Editing a minibinder against a Methylobacterium nodulans protein

The target was a PD(D/E)XK endonuclease domain-containing protein from Methylobacterium nodulans, possibly just one domain of it.

Target sequence: MRVNAARDCQRGDSAEAYVTHFFLREGFDAHGTRRAAPFDHILTFEDGSMHPVLVQTKHQLHPNRGRWRFNFRCGNPRTGSGSRPYPPNAYHISACVALSIGKVLFCAGVKPYLTFTTAQFMREKAELESLHSALETIRLRSCN

Starting binder, 63 residues: EDEDEKRLAAILETLSPSNRKQLESIIAIVKERFPGKPVAVEREDNSVYVRIGDIEFEFRLRR

This is the structural model for those sequences.
Amino acid sequence: MRVNAARDCQRGDSAEAYVTHFFLREGFDAHGTRRAAPFDHILTFEDGSMHPVLVQTKHQLHPNRGRWRFNFRCGNPRTGSGSRPYPPNAYHISACVALSIGKVLFCAGVKPYLTFTTAQFMREKAELESLHSALETIRLRSCN
Amino acid sequence: EDEDEKRLAAILETLSPSNRKQLESIIAIVKERFPGKPVAVEREDNSVYVRIGDIEFEFRLRR
């Protein structure tokens, strides 16, 4: 086992913990998953305003040339099966954690690749506004 | 199967209406993504532990 792989797992756990902290801090009911789920959190809404929402978290430690790239892919690129995207309905929200600056952005949908700038993460209230925008997108899709 | 369904029903009957509705909705949304997977539940203190196929989560009961 490579030391870099172990450090990446620890960083992933940290990113998931930050997202848990964020949900609780902002007053959401969040439930963590265990084992090999294609999502790390389940959000519930006591008032029944929405069905439960599934959240998958990925992270990047540092930006590369001012950009934060998040790969929402499963599998291992070194194996014969390779790295592959999640199925289109595996989860509802992508959570992208910029670890070195302690920020998260949320995006509705299963997308294999998301990119943000540092300025997007650092905008005032960007974290909560991105979550509200993602939730509204999901709410509108449920009505159709 | 039938035993899992009976145990789930029995545990749901021990919950407040609010907790029951929330847990049922979580199970429904997860089952939609993993159809045909068995649902196993166990209540311990203020928590219900749920396994749906390979997925496991802890539902903490609310007052």

The site on the target combined a strand and loop running from Asp29 to Arg35 with a hydrophobic patch including Phe39, Ile42, Pro52 and Leu54. The binder approached it mainly with its second helix and third strand. All structures and binding outcomes here were computed, not measured. Each step applied edits to the best binder so far, called the template.

1. The edits were K21R, Q22M and R62K. Binder Lys21 had no stable contact, Gln22 grazed target Thr44, Phe45 and Glu46, and Arg62 formed a salt bridge with target Asp29. Relative to the template, predicted binding improved, and the edits were kept. Met22 rested against target Glu46, Lys62 kept the salt bridge and added packing against Asp29, and Arg21 stayed free. The extra packing may have helped, though no edit was isolated.

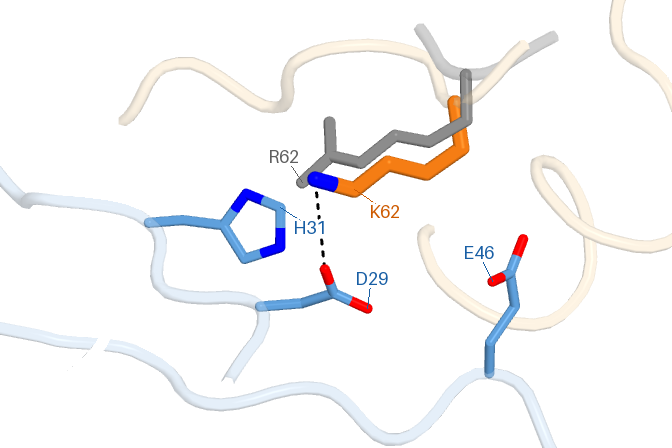
R62K near target Asp29, His31 and Glu46, with the old side chain gray, the new one orange and target residues blue. These views use one predicted model apiece and draw its polar contacts as dashes; some don't hold up in repeat predictions, and the text doesn't count them.

2. I26V shortened a helix residue that touched target Ile42, Thr44 and Pro52. The modeled complex suggested tighter binding, so the edit was carried forward. Val26 held on to Ile42 and Pro52 but let go of Thr44. Having one less carbon perhaps let the helix settle more comfortably on the patch.

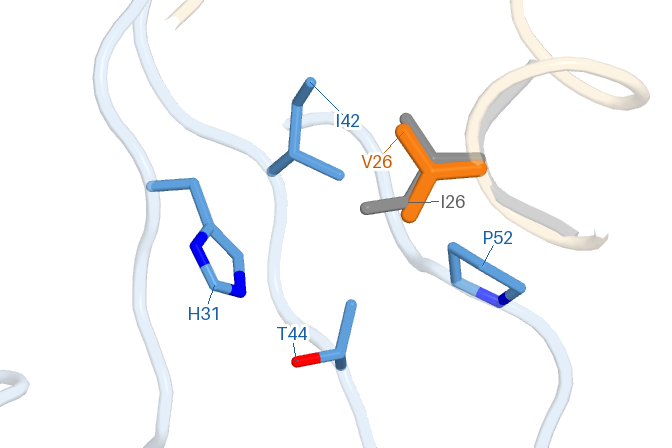
I26V with target His31, Ile42, Thr44 and Pro52.

3. R7Q, S25A, I29L and R33M came together. Binder Arg7 had no steady partner, Ser25 touched target Pro52, and Ile29 touched Pro52 and Leu54. Arg33 lay against target Leu54 and hydrogen-bonded to His92 and the Asn89 backbone. The binder ended up binding better in the prediction and became the template. Ala25 and Leu29 kept the same partners, while Met33 met target Phe39, Leu54 and Ala90. Elsewhere, binder Ser18 gained a hydrogen bond to target Glu46, Met22 reached Thr44, and Val30 eased off Phe39. A more nonpolar helix face plausibly outweighed the arginine's lost hydrogen bonds.

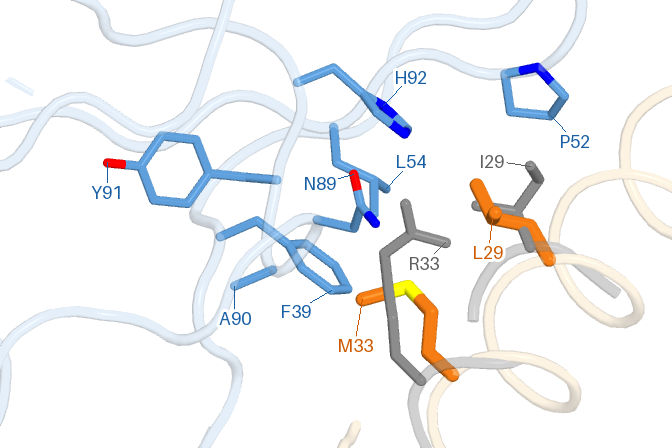
R33M and I29L with target Phe39, Pro52, Leu54, Asn89, Ala90 and His92.

4. F34W, Y49F and F57W exchanged aromatics. Binder Phe34 had touched target Pro38, Tyr49 target Arg34, and Phe57 target Thr33 and Ile42. Predicted binding deteriorated sharply, and the template stayed. All those contacts survived, and Trp34 even added target Phe39, so the contacts did not explain the loss. Tryptophan's bulk may have strained the fit.

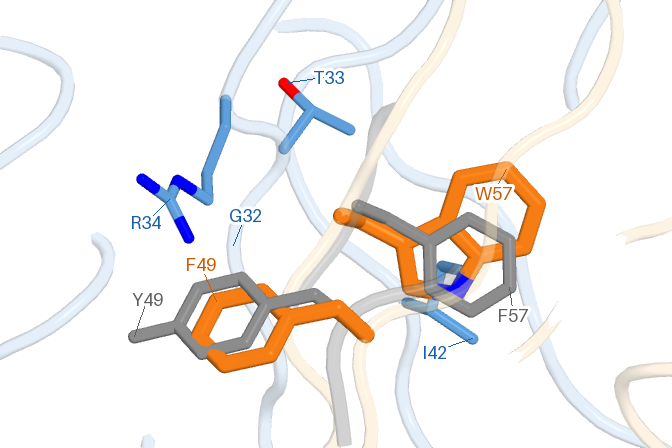
F57W and Y49F with target Gly32, Thr33, Arg34 and Ile42.

5. Next were A25G, V30L, D54I and E58S. Binder Ala25 sat on target Pro52, Val30 brushed Phe39, Asp54 brushed Arg35 and Ala36, and Glu58 shared a backbone hydrogen bond with target Gly32. The model suggested much looser binding, and the edits were dropped. No reliable bound arrangement emerged. Glycine may have destabilized the helix, but the blame could not be assigned.

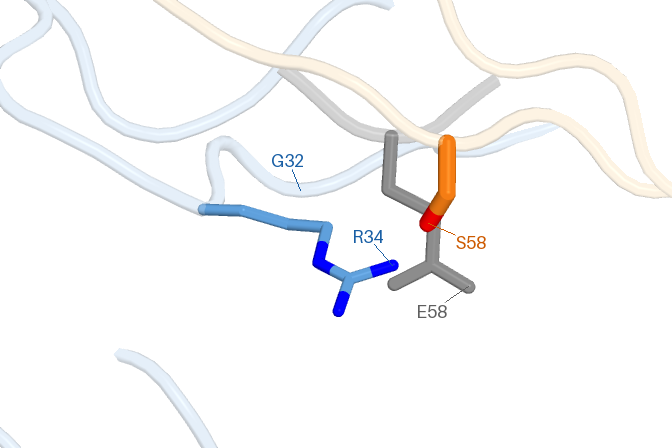
E58S with target Gly32 and Arg34.

6. This step combined A25M, Y49D, I55D and K62N. Binder Ala25, Tyr49 and Ile55 touched target Pro52, Arg34 and Ala37, respectively, and Lys62 formed salt bridges with target Asp29 and Glu46. The binder was predicted to bind far worse and was set aside. It could not be placed with confidence. Replacing packing side chains with aspartate, crowding Pro52 and removing the lysine's charge were all plausible causes.

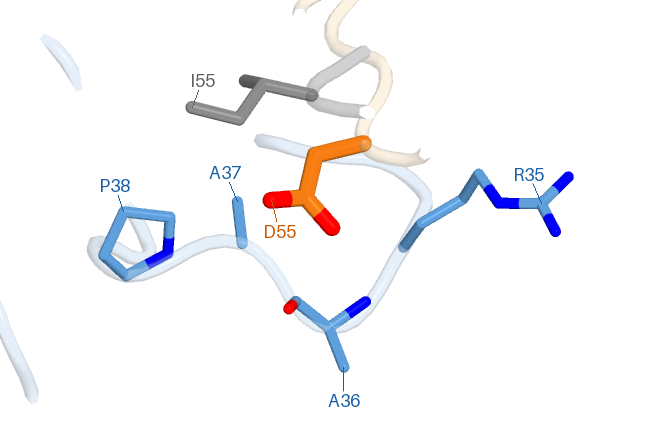
I55D with target Arg35, Ala36, Ala37 and Pro38.

7. L29F, F59V and R60H followed. Binder Leu29 lay against target Pro52 and Leu54, Phe59 touched target His31, and Arg60 hydrogen-bonded to target Ala30 and His31. Computed binding fell steeply, leaving the template unchanged. The binder's position became uncertain. A rigid ring might have crowded the patch, while valine offered His31 less surface.

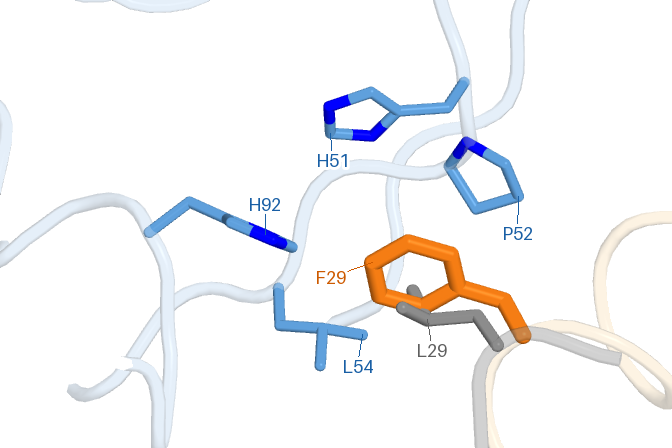
L29F with target His51, Pro52, Leu54 and His92.

8. The edits were S18T, V26I, I55L and F57E. Binder Ser18 hydrogen-bonded to target Glu46, Val26 touched Ile42 and Pro52, Ile55 touched Ala37, and Phe57 touched Thr33 and Ile42. Modeling pointed to a much weaker grip, so none was kept. There was no dependable complex to inspect. A carboxylate facing the target's hydrophobic Ile42 was a likely problem, and V26I also undid step 2.

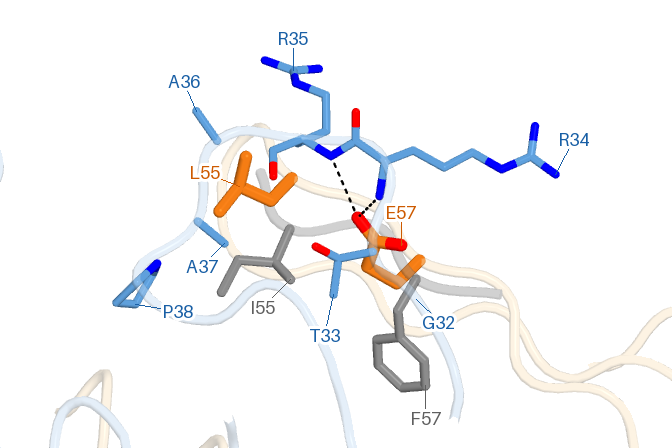
F57E and I55L along target Gly32 through Pro38.

9. K6R, E32K and F34L were tried together. Of the old binder residues, only Phe34 had a steady partner, target Pro38. The binder came out with better predicted binding, and the edits joined the template. None of the new side chains held a contact, but binder Ile55 gained target Phe39, and Met33 traded target Ala90 for Pro38. The benefit was probably indirect, perhaps through repacking around the smaller loop residue.

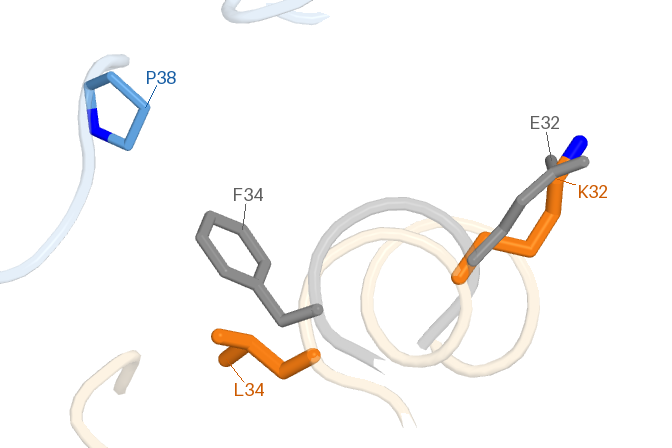
F34L and E32K with target Pro38.

10. This step made D2R, M22D and P38E. Binder Asp2 and Pro38 had no lasting contacts, whereas Met22 spanned target Thr44, Phe45 and Glu46. Against the template, predicted binding worsened greatly, and the edits were discarded. Asp22 retained only Thr44, and the other new residues stayed free. M22D was the likeliest cause, since it removed packing and put a negative charge near target Glu46.

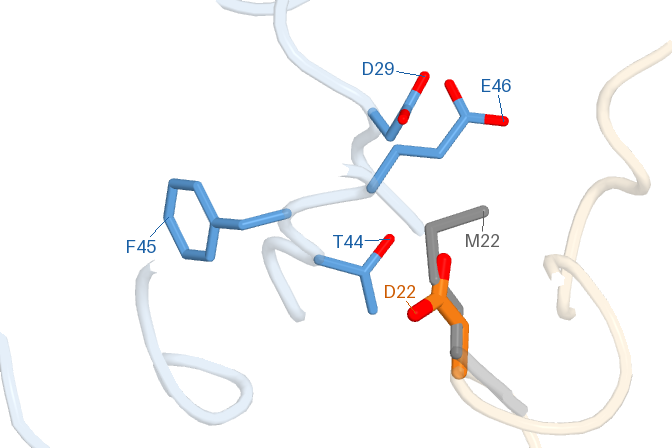
M22D with target Asp29, Thr44, Phe45 and Glu46.

11. Next came V26N, E56Y and F57Q. Binder Val26 touched target Ile42 and Pro52, Glu56 lay against target Arg34 and paired with its backbone, and Phe57 touched target Thr33 and Ile42. The model indicated far looser binding, so the template stood. No convincing placement was found. Both binder side chains covering Ile42 had become polar amides, which probably suited that surface poorly.

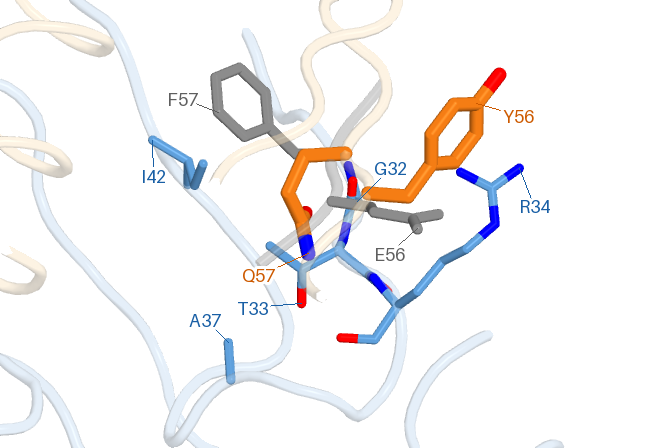
E56Y and F57Q, overlaid on the template's pose, with target Thr33, Arg34 and Ile42.

12. V30L and K37A changed binder Val30 and Lys37, neither of which had a steady contact by then. The binder ended up with stronger predicted binding, and both edits were kept. Leu30 reached target Phe39 and Leu54, while binder Ala37 stayed free. Binder Met33 regained target Ala90 and released Pro38 and Phe39. The longer leucine probably filled a gap over the patch. V30L had also appeared in step 5, which suggested that its companions or the older template caused that loss.

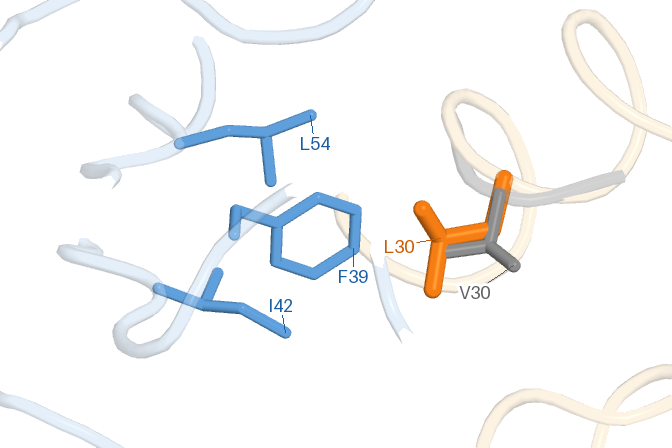
V30L with target Phe39, Ile42 and Leu54.

13. The edits were R21L, L29S and L30A. Binder Arg21 now hydrogen-bonded to the backbone of target Glu46, while Leu29 and Leu30 together covered target Phe39, Pro52 and Leu54. Predicted binding deteriorated badly, and nothing was carried forward. The bound position was unresolved. Serine and alanine likely left the patch poorly covered, and leucine could not reproduce arginine's hydrogen bond.

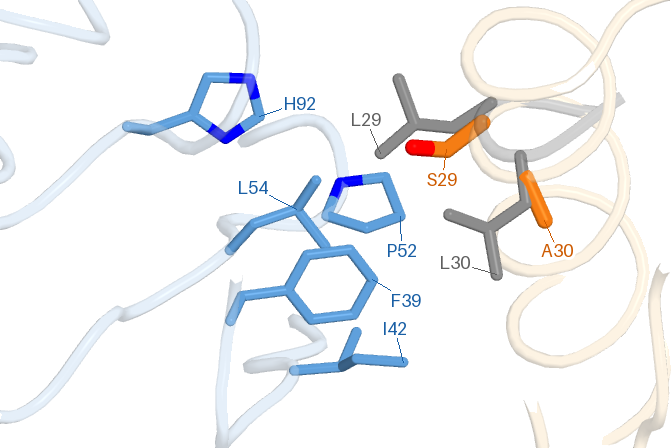
L29S and L30A, overlaid on the template's pose, with target Phe39, Pro52 and Leu54.

14. L29I, L30F and I55E altered the same leucines over the patch, plus binder Ile55, which touched target Ala37 and Phe39. Modeling suggested much weaker binding, and the template was retained. No trustworthy complex resulted. Isoleucine at position 29 had been tolerated in the starting binder, so the charge at 55 or the bulk at 30 seemed more suspect.

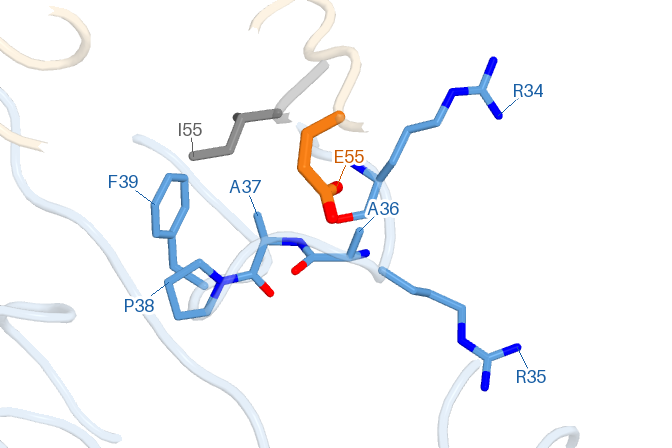
I55E, overlaid on the template's pose, with target Arg34 through Phe39.

15. This step joined L29M, E56K, E58V and F59V. Binder Leu29 touched target Pro52 and Leu54, Glu56 had a salt bridge and backbone bond with target Arg34, Glu58 paired with target Gly32, and Phe59 touched target His31. The binder came out far worse in predicted binding and was dropped. Met29 added target His92, but Lys56, though still backbone-paired, lost the salt bridge and sat near target Arg35. Val58 lost its backbone bond, Val59 only skimmed His31, and the helix shed contacts with target Phe45 and Glu46. Charge repulsion and a loosened strand probably both contributed.

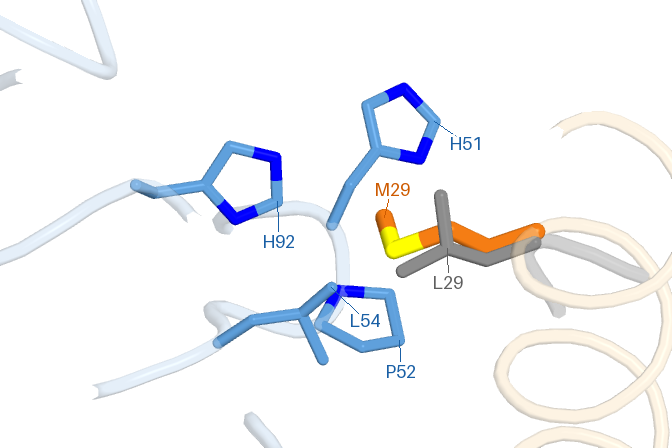
L29M with target His51, Pro52, Leu54 and His92.

16. F57Y, E58Q and K62L were applied together. Binder Phe57 touched target Thr33 and Ile42, Glu58 paired with target Gly32, and Lys62 bridged target Asp29 and Glu46. Computed binding declined steeply, so the template stayed. The binder had no well-defined placement. Losing the salt bridges or burying a tyrosine hydroxyl could have been responsible.

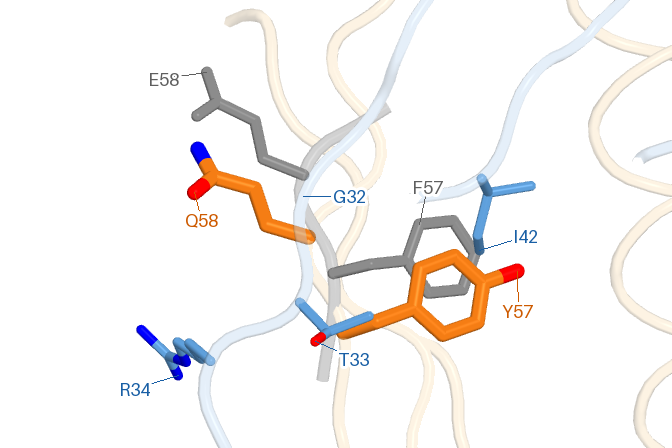
F57Y and E58Q with target Gly32, Thr33, Arg34 and Ile42.

The best design came from step 12 and was predicted to bind far better than the start, with a confidently modeled interface. It carried K6R, R7Q, K21R, Q22M, S25A, I26V, I29L, V30L, E32K, R33M, F34L, K37A and R62K.

Final sequence: EDEDERQLAAILETLSPSNRRMLEAVIALLKKMLPGAPVAVEREDNSVYVRIGDIEFEFRLKR

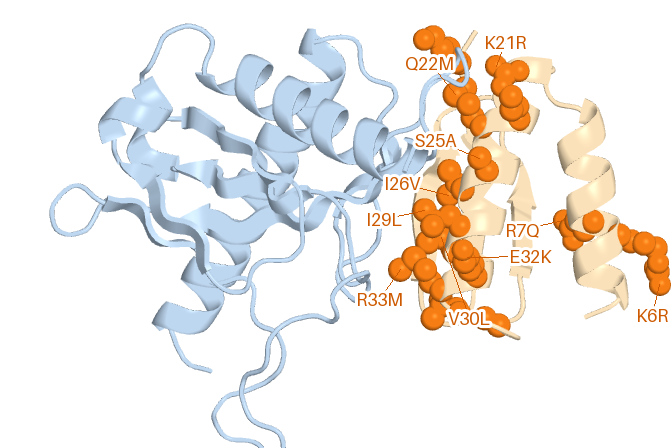
The whole final complex, with the target pale blue, the binder pale orange and side chains that differ from the start as orange spheres.

The predictions favored a nonpolar, aliphatic helix face over the target's hydrophobic patch: small Ala25 and Val26 against target Pro52, with Leu29, Leu30 and Met33 around target Leu54. On the binder's strand, they favored hydrophobic Ile55 by target Ala37 and Phe39, and phenylalanines at 57 and 59 against target Ile42 and His31, respectively. Binder positions 56, 58 and 60 secured that strand through backbone hydrogen bonds. At the rim, the favored design matched charges, with binder Glu56 opposite target Arg34 and Lys62 between target Asp29 and Glu46. Binder Ser18 and Arg21 also hydrogen-bonded to Glu46, and Met22 covered its loop.

The predictions disfavored variants with polar or acidic residues at the hydrophobic positions, larger aromatics in the interface, valine at 59, or missing rim salt bridges. Only I26V was tested alone, so the other preferences were inferred from grouped edits.